Engineer: A lone tryptophan sits in the site on our target, ubiquitinyl hydrolase 1 from Spiruromorpha. The target's sequence is: MKKQEASLCAQHALNMLLQGSYFTAADLAEIASDVDRREGSVMNVRDAISQNMDDSGFFSVQVIAEALKVFGLELVSLSSPRATSYRDNPTQGRAYICNLDEHWFTVRRLGFQWFALNSLLPTPRLISDTYLSLYFAQLINEGLVGQV

The starting design, a 93-residue minibinder, is: GKRKVSMFLIEDENDGLTSEERILKDAVNIVIQSLQAGDFEQAYEIIKNVVERYPKDTARKFIEDVFKEIEKKKIKLSEEEMSKIEELYGLVQ

Co-folded model of the target and the binder:
Amino acid sequence: MKKQEASLCAQHALNMLLQGSYFTAADLAEIASDVDRREGSVMNVRDAISQNMDDSGFFSVQVIAEALKVFGLELVSLSSPRATSYRDNPTQGRAYICNLDEHWFTVRRLGFQWFALNSLLPTPRLISDTYLSLYFAQLINEGLVGQV
Amino acid sequence: GKRKVSMFLIEDENDGLTSEERILKDAVNIVIQSLQAGDFEQAYEIIKNVVERYPKDTARKFIEDVFKEIEKKKIKLSEEEMSKIEELYGLVQ
């Protein structure tokens, strides 16, 4: 992933999810620092290496989760037992955030249509309700392609 | 090697809303954002879909919420644009 795209993708995914210009990369870096301090206070002090951002501009899932708390939103892993019905029929949800090889993007309902909102795409990608499950399966399959 | 994939559902932590109510609340927000961006056709299509897909009481409340937000945010619509929304509202009175 190109460095510029990596530094912007978490910002883009969050702002697409929220449908507004709510977060900058600097805001996310500040959140990452806050999360690092809380993790450091639980862990011993010799672990000073950030696990929540890196030099390429990557931001961890913990940063994404913390940013969303401001809006009263939480992340539920799609692999969780809590998400079983959503795995079976993802149109029951309203929004999903995805990470593919350290690239964050959003898949969400806008009105009554589903879109992949991905900074690597020139425009939002329309996804039909009946195709949404297959689209998620294709994303999972891309994650399985390199397994040996 | 394997590409790493993680997918997360976004849920409200504490809203008490049904799935339908969340979809409609979100749709009001998208309508308003479309109007603020000057994209009347997208806003209109969403309102029309609500009128077509939902019972009249539900669609009426949705459009009333849109009107409330238009006034609250002082969104400027042409007379023709407002008339089109009011026509849809008339169908659900």

How do they meet?

Analyst: Every structure and binding outcome here is computed rather than measured. The binder's first strand forms backbone hydrogen bonds with target strands on either side, and its Phe8 rests against that tryptophan, Trp104. Two binder helices lie against the target's Arg108 to Phe112 stretch.

Engineer: The first round is I10L. Does it disrupt the binder's association with the target?

Analyst: No, predicted association is about the same, so the start remains the running best. On the binder's strand, leucine keeps isoleucine's backbone bond to the target's Ala95 and its packing with Leu17, Leu73 and Ala95, while trading Tyr96 and Ile97 for Leu68. This hydrophobic pocket seems to accept either shape.

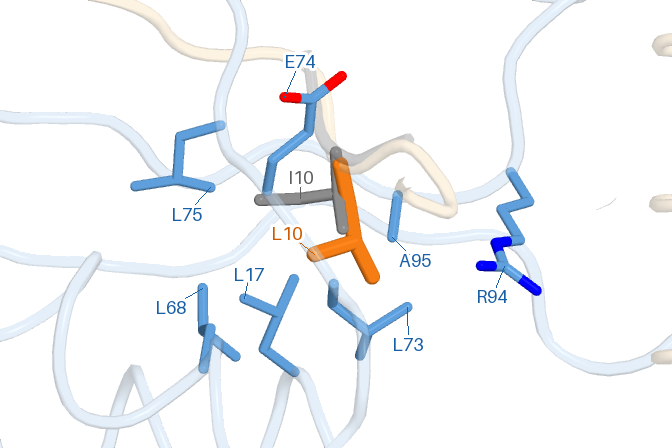
I10L near the target's Leu17, Leu68, Leu73 and Ala95, with the old side chain gray, the new one orange and target residues blue. The close-ups each come from a single predicted structure, whose polar contacts are dashed; the discussion ignores those that don't recur across predictions.

Engineer: Might the I23L variant be expected to bind more poorly?

Analyst: No; binding should be similar, and the substitution is not kept. Both isomers pack against the target's Arg109 from the binder's first helix, so little changes.

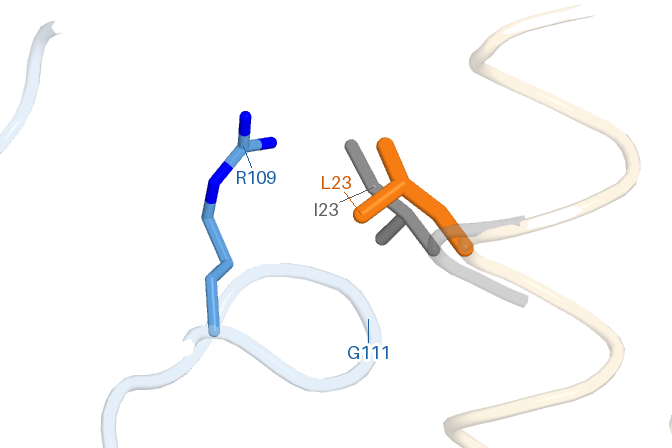
I23L beside the target's Arg109 and Gly111.

Engineer: Would R3H be a gain or a loss?

Analyst: Neither one, as predicted, so Arg3 stays. In the binder's opening loop, arginine forms salt bridges with the target's Asp101 and Glu142. Histidine gives these up but keeps the packing and hydrogen-bonds to Asp101 and the backbone of Gly143, which may compensate.

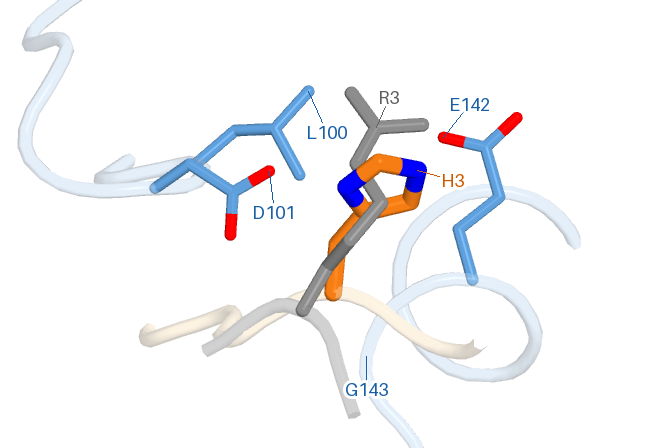
R3H with the target's Leu100, Asp101, Glu142 and Gly143.

Engineer: Do K2R, I23T and I30V together disrupt association?

Analyst: No, modelled association is essentially unaffected, and none is carried forward. The binder's Lys2 only grazes the target, while Ile23 and Ile30 on the first helix touch the target's Arg109 and Leu110. None of the replacements holds a lasting contact, suggesting these interactions matter little in this design.

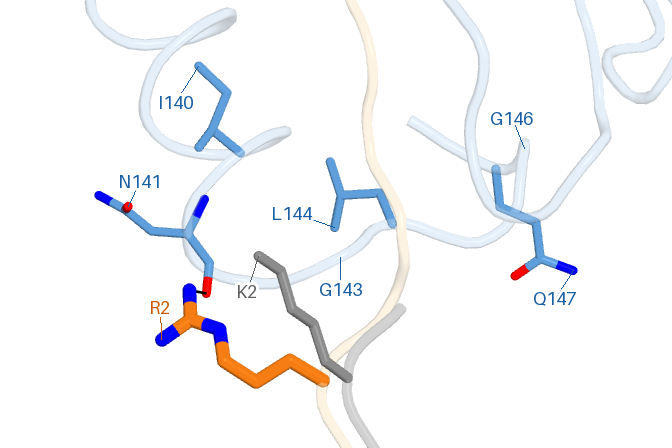
K2R near the target's Gly143, Leu144 and Gly146.

Engineer: Should we expect poorer binding from I23E?

Analyst: No; predicted binding is similar, and the running best stands. Glutamate leaves the target's Arg109 for Gly111 and Phe112, forming no salt bridge. The binder's Asp26 and Ile30 pick up the target's Leu110 and Phe115, but its Glu13 loses a backbone bond to Gly72. These shifts may cancel.

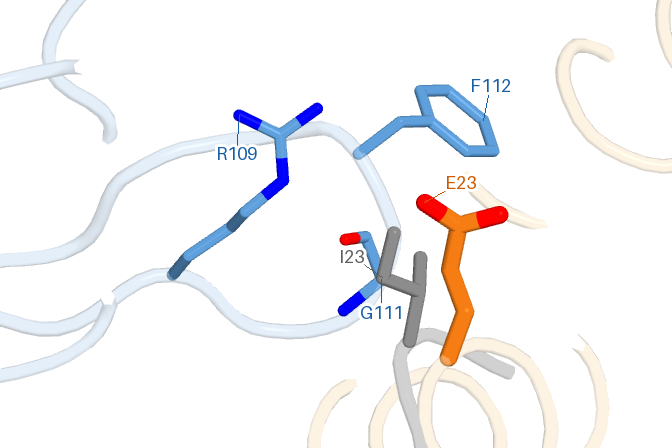
I23E with the target's Arg109, Gly111 and Phe112.

Engineer: Is N49G a gain or a loss?

Analyst: Neither, by the prediction, and it is left behind. Asparagine and glycine alike only brush the target's Phe112 from the binder's second helix, so there seems little to lose.

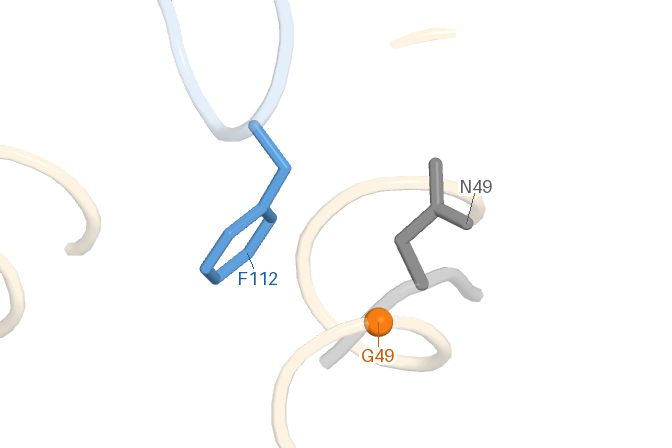
N49G beside the target's Phe112.

Engineer: Does D12A disrupt association?

Analyst: No, association is predicted to be promoted, and this becomes the running best. Asp12, at the end of the binder's strand, forms a salt bridge with the target's Arg94; alanine merely skims Gly72 and Leu73. Exposed salt bridges often earn little because water competes for both charges. The first helix also gains packing on the target's Leu110, Gly111 and Phe115, but similar contacts brought I23E no benefit, so the cause is unclear.

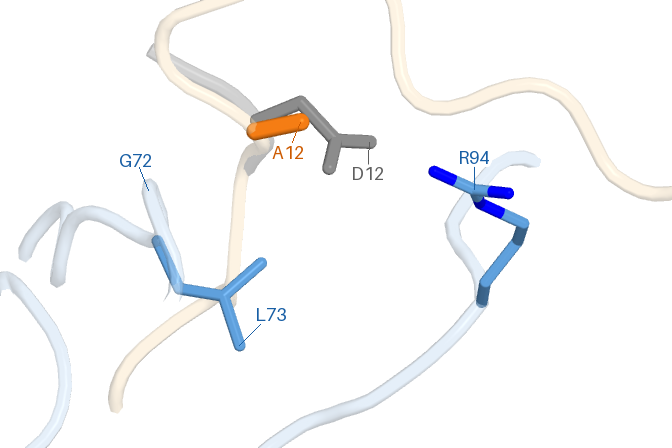
D12A with the target's Gly72, Leu73 and Arg94.

Engineer: Might R3V with M7Y bind more poorly?

Analyst: Yes, far poorer binding is expected, and both are dropped. The binder cannot be placed reliably, so its new contacts are unknown. Valine cannot form Arg3's salt bridges, and a rigid tyrosine may not fit where the binder's flexible Met7 nestles among the target's Leu78, Cys98, Phe136, Leu139 and Ile140. Histidine's tolerance at position 3 points toward the tyrosine, but neither substitution is isolated.

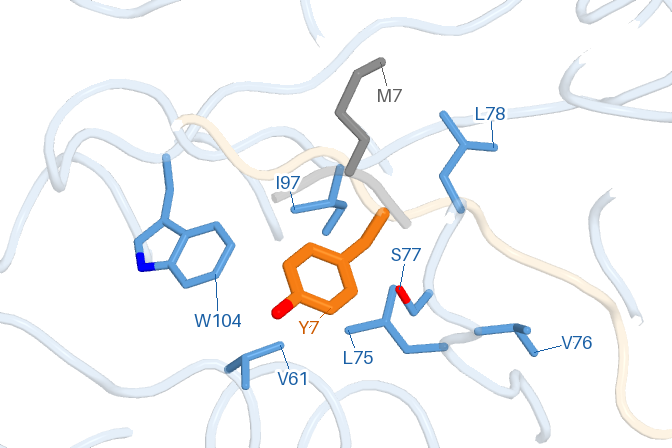
M7Y with the target's Val76, Ser77, Leu78 and Ile97.

Engineer: Would D26T be a gain or a loss?

Analyst: A predicted gain, giving a new running best. On the binder's first helix, Asp26 pairs with the target's Arg108 and touches Leu110. Threonine instead packs against Gln19 and hydrogen-bonds to it. The binder's Leu17, Thr18 and Ile23 gain packing, though its Glu13, Ile30 and Gln33 lose contacts. The benefit may come from this resettling as much as from the hydroxyl.

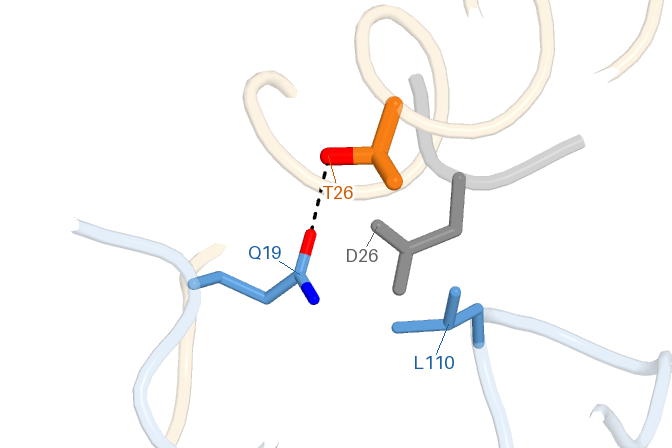
D26T with the target's Gln19 and Leu110.

Engineer: Do K4E, I10L and Q42H disrupt association?

Analyst: Yes, modelled association is severely disrupted, so none is kept. Glu4 retains the backbone bonds to the target's Asp101, but puts negative charge beside an acidic loop. On the binder's second helix, His42 loses glutamine's hydrogen bonds to the target's Arg125 and the Pro124 backbone. Leu10 still fills its pocket and was tolerated alone earlier, so the other substitutions are likelier causes, though this round cannot separate them.

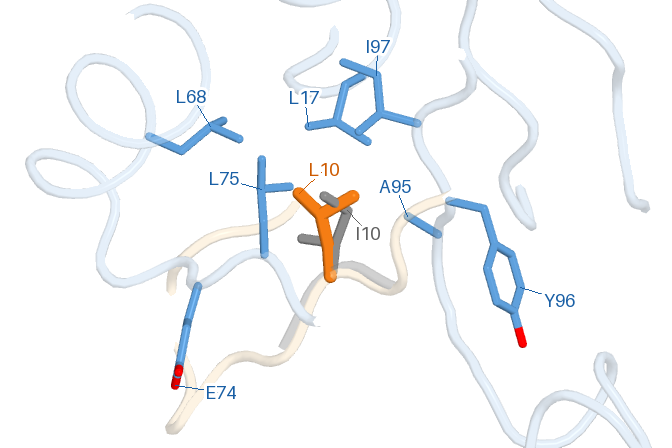
I10L among the target's Leu17, Leu75, Ala95, Tyr96 and Ile97.

Engineer: Might F8Y be expected to weaken binding?

Analyst: No; it should bind similarly, and the running best keeps Phe8. Either ring packs on the target's Val61, Leu75, Val76, Ser77, Ile97 and Trp104. The hydroxyl appears to fit without finding a hydrogen-bond partner on the target.

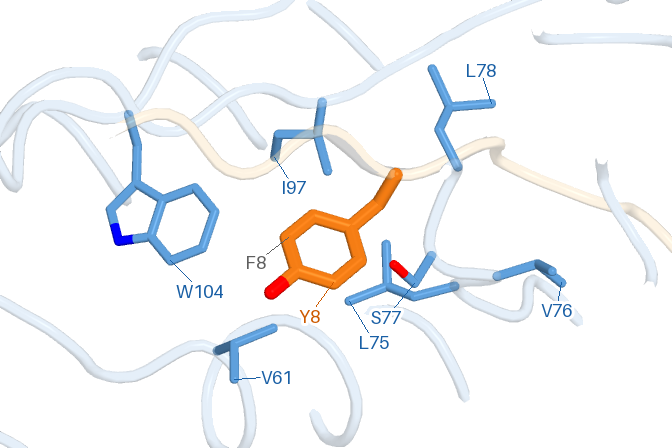
F8Y with the target's Val61, Leu75, Ile97 and Trp104.

Engineer: Is K2R alone a gain or a loss?

Analyst: Neither one in the prediction, so it is not adopted. Lys2 now touches the target's Leu144, whereas arginine finds no stable partner. This end of the binder probably contributes little.

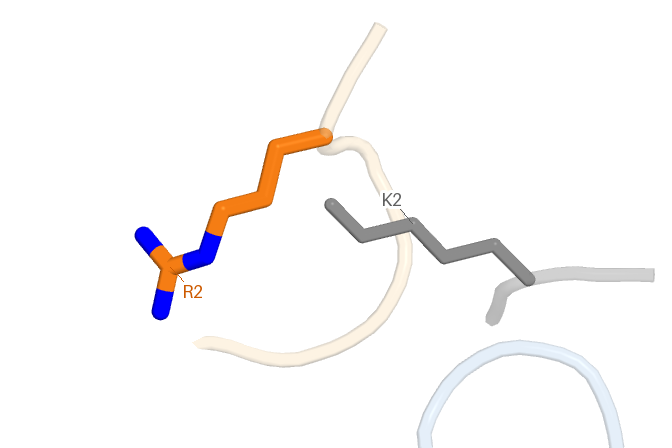
K2R, with no target residue near enough to be drawn.

Engineer: Do M7I, T26D and R53N disrupt association?

Analyst: Yes, a large disruption is predicted, and the set is discarded. Ile7 keeps methionine's contacts and adds the target's Tyr96. Asp26 exchanges the hydrogen bond to Gln19 for the Arg108 salt bridge, and the binder's Leu17, Thr18 and Ile23 lose packing. On the second helix, Asn53 touches the target's Phe112 as arginine does, though it is shorter and uncharged. The contacts do not explain so large a fall.

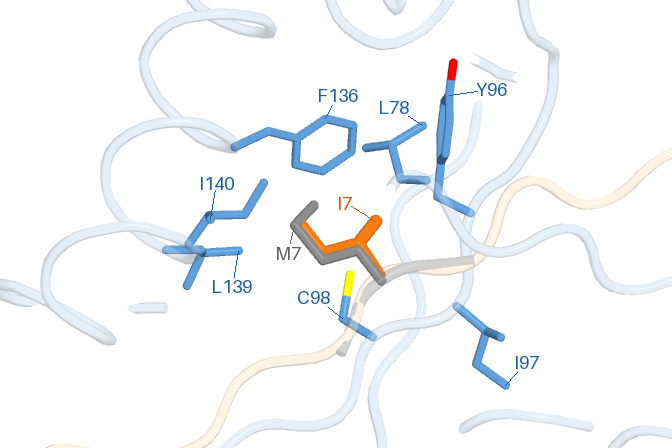
M7I among the target's Leu78, Tyr96, Cys98, Phe136 and Leu139.

Engineer: Might M7I with T18F bind more poorly?

Analyst: No; it should bind far better, and it becomes the running best. Ile7 again adds the target's Tyr96, and its branched shape suits a strand. In the following binder loop, Thr18 hydrogen-bonds to the backbone of the target's Leu18 and touches Gln19; phenylalanine instead packs against Arg94 and Arg108. Aromatic rings pair well with arginine, which may help, but the credit belongs to the pair. Evidently M7I need not be harmful.

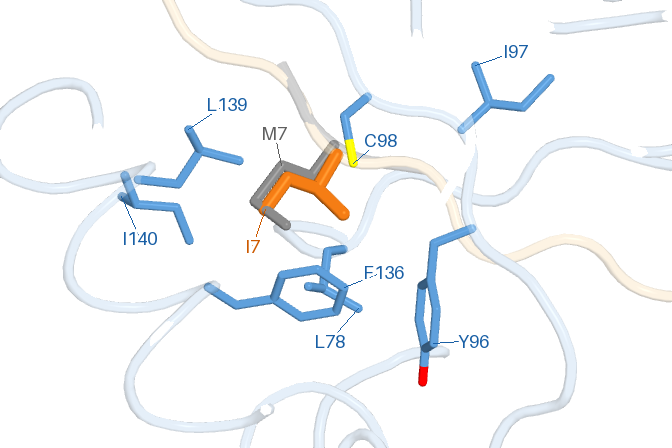
M7I with the target's Tyr96, Phe136, Leu139 and Ile140.

Engineer: Would F8Y, T26D and A27L be a gain or a loss?

Analyst: A computed gain, and all join the running best. Tyr8 keeps phenylalanine's contacts. Asp26 again swaps the hydrogen bond to the target's Gln19 for the Arg108 salt bridge, while the binder's Phe18 moves off Arg108 and gains Ala95. On the first helix, Ala27 makes no lasting contact, but leucine reaches the target's Leu110 and Phe115. Covering that hydrophobic patch is a plausible cause, though it is not isolated. Aspartate's value at position 26 seems to depend on the surrounding design.

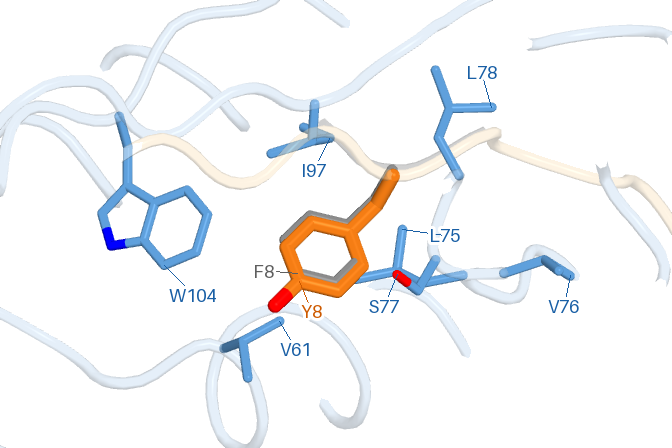
F8Y beside the target's Val61, Val76, Ser77 and Trp104.

Engineer: Does L27M disrupt association?

Analyst: No, predicted association hardly changes, so Leu27 stays. Methionine holds the target's Leu110 but lets go of Phe115, suggesting that partial coverage of this patch is enough.

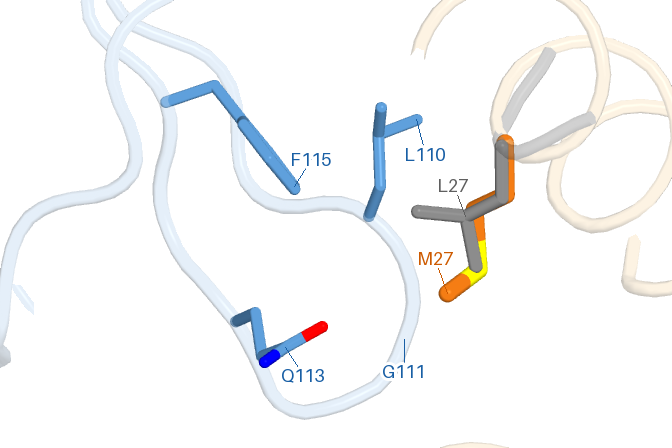
L27M with the target's Leu110 and Phe115.

Engineer: Which design is best overall?

Analyst: The one carrying M7I, F8Y, D12A, T18F and A27L, with position 26 back at aspartate. It is predicted to bind far better than the start, through a confidently modelled interface. Its sequence is: GKRKVSIYLIEAENDGLFSEERILKDLVNIVIQSLQAGDFEQAYEIIKNVVERYPKDTARKFIEDVFKEIEKKKIKLSEEEMSKIEELYGLVQ

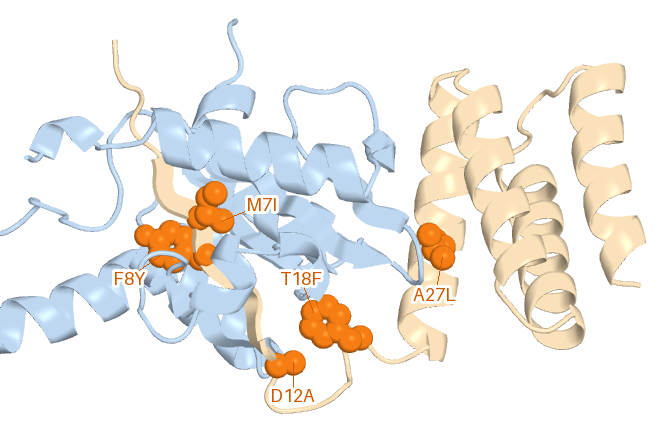
The whole final complex, with the target pale blue, the binder pale orange and side chains that differ from the start as orange spheres.

Engineer: What does this target want from a binder?

Analyst: The predictions favor a strand bonded along both edges and anchored by hydrophobic side chains: isoleucine or methionine at binder position 7, phenylalanine or tyrosine at 8 against the target's Trp104, and isoleucine or leucine at 10. Alanine is preferred to aspartate at 12.

Beyond the strand, the favored designs have an aromatic ring at binder position 18 near the target's Arg94, and leucine or methionine at 27 against Leu110, although Phe18 and Leu27 each arrived with other substitutions. Position 3 accepts arginine or histidine beside the target's acidic residues, 26 takes threonine or aspartate depending on context, and 2, 23 and 49 look permissive.

The combinations to avoid are R3V with M7Y, K4E with I10L and Q42H, and M7I with T26D and R53N. Within those, tyrosine at 7, negative charge at 4, and replacing Gln42 or Arg53 are suspects rather than established causes of the predicted losses.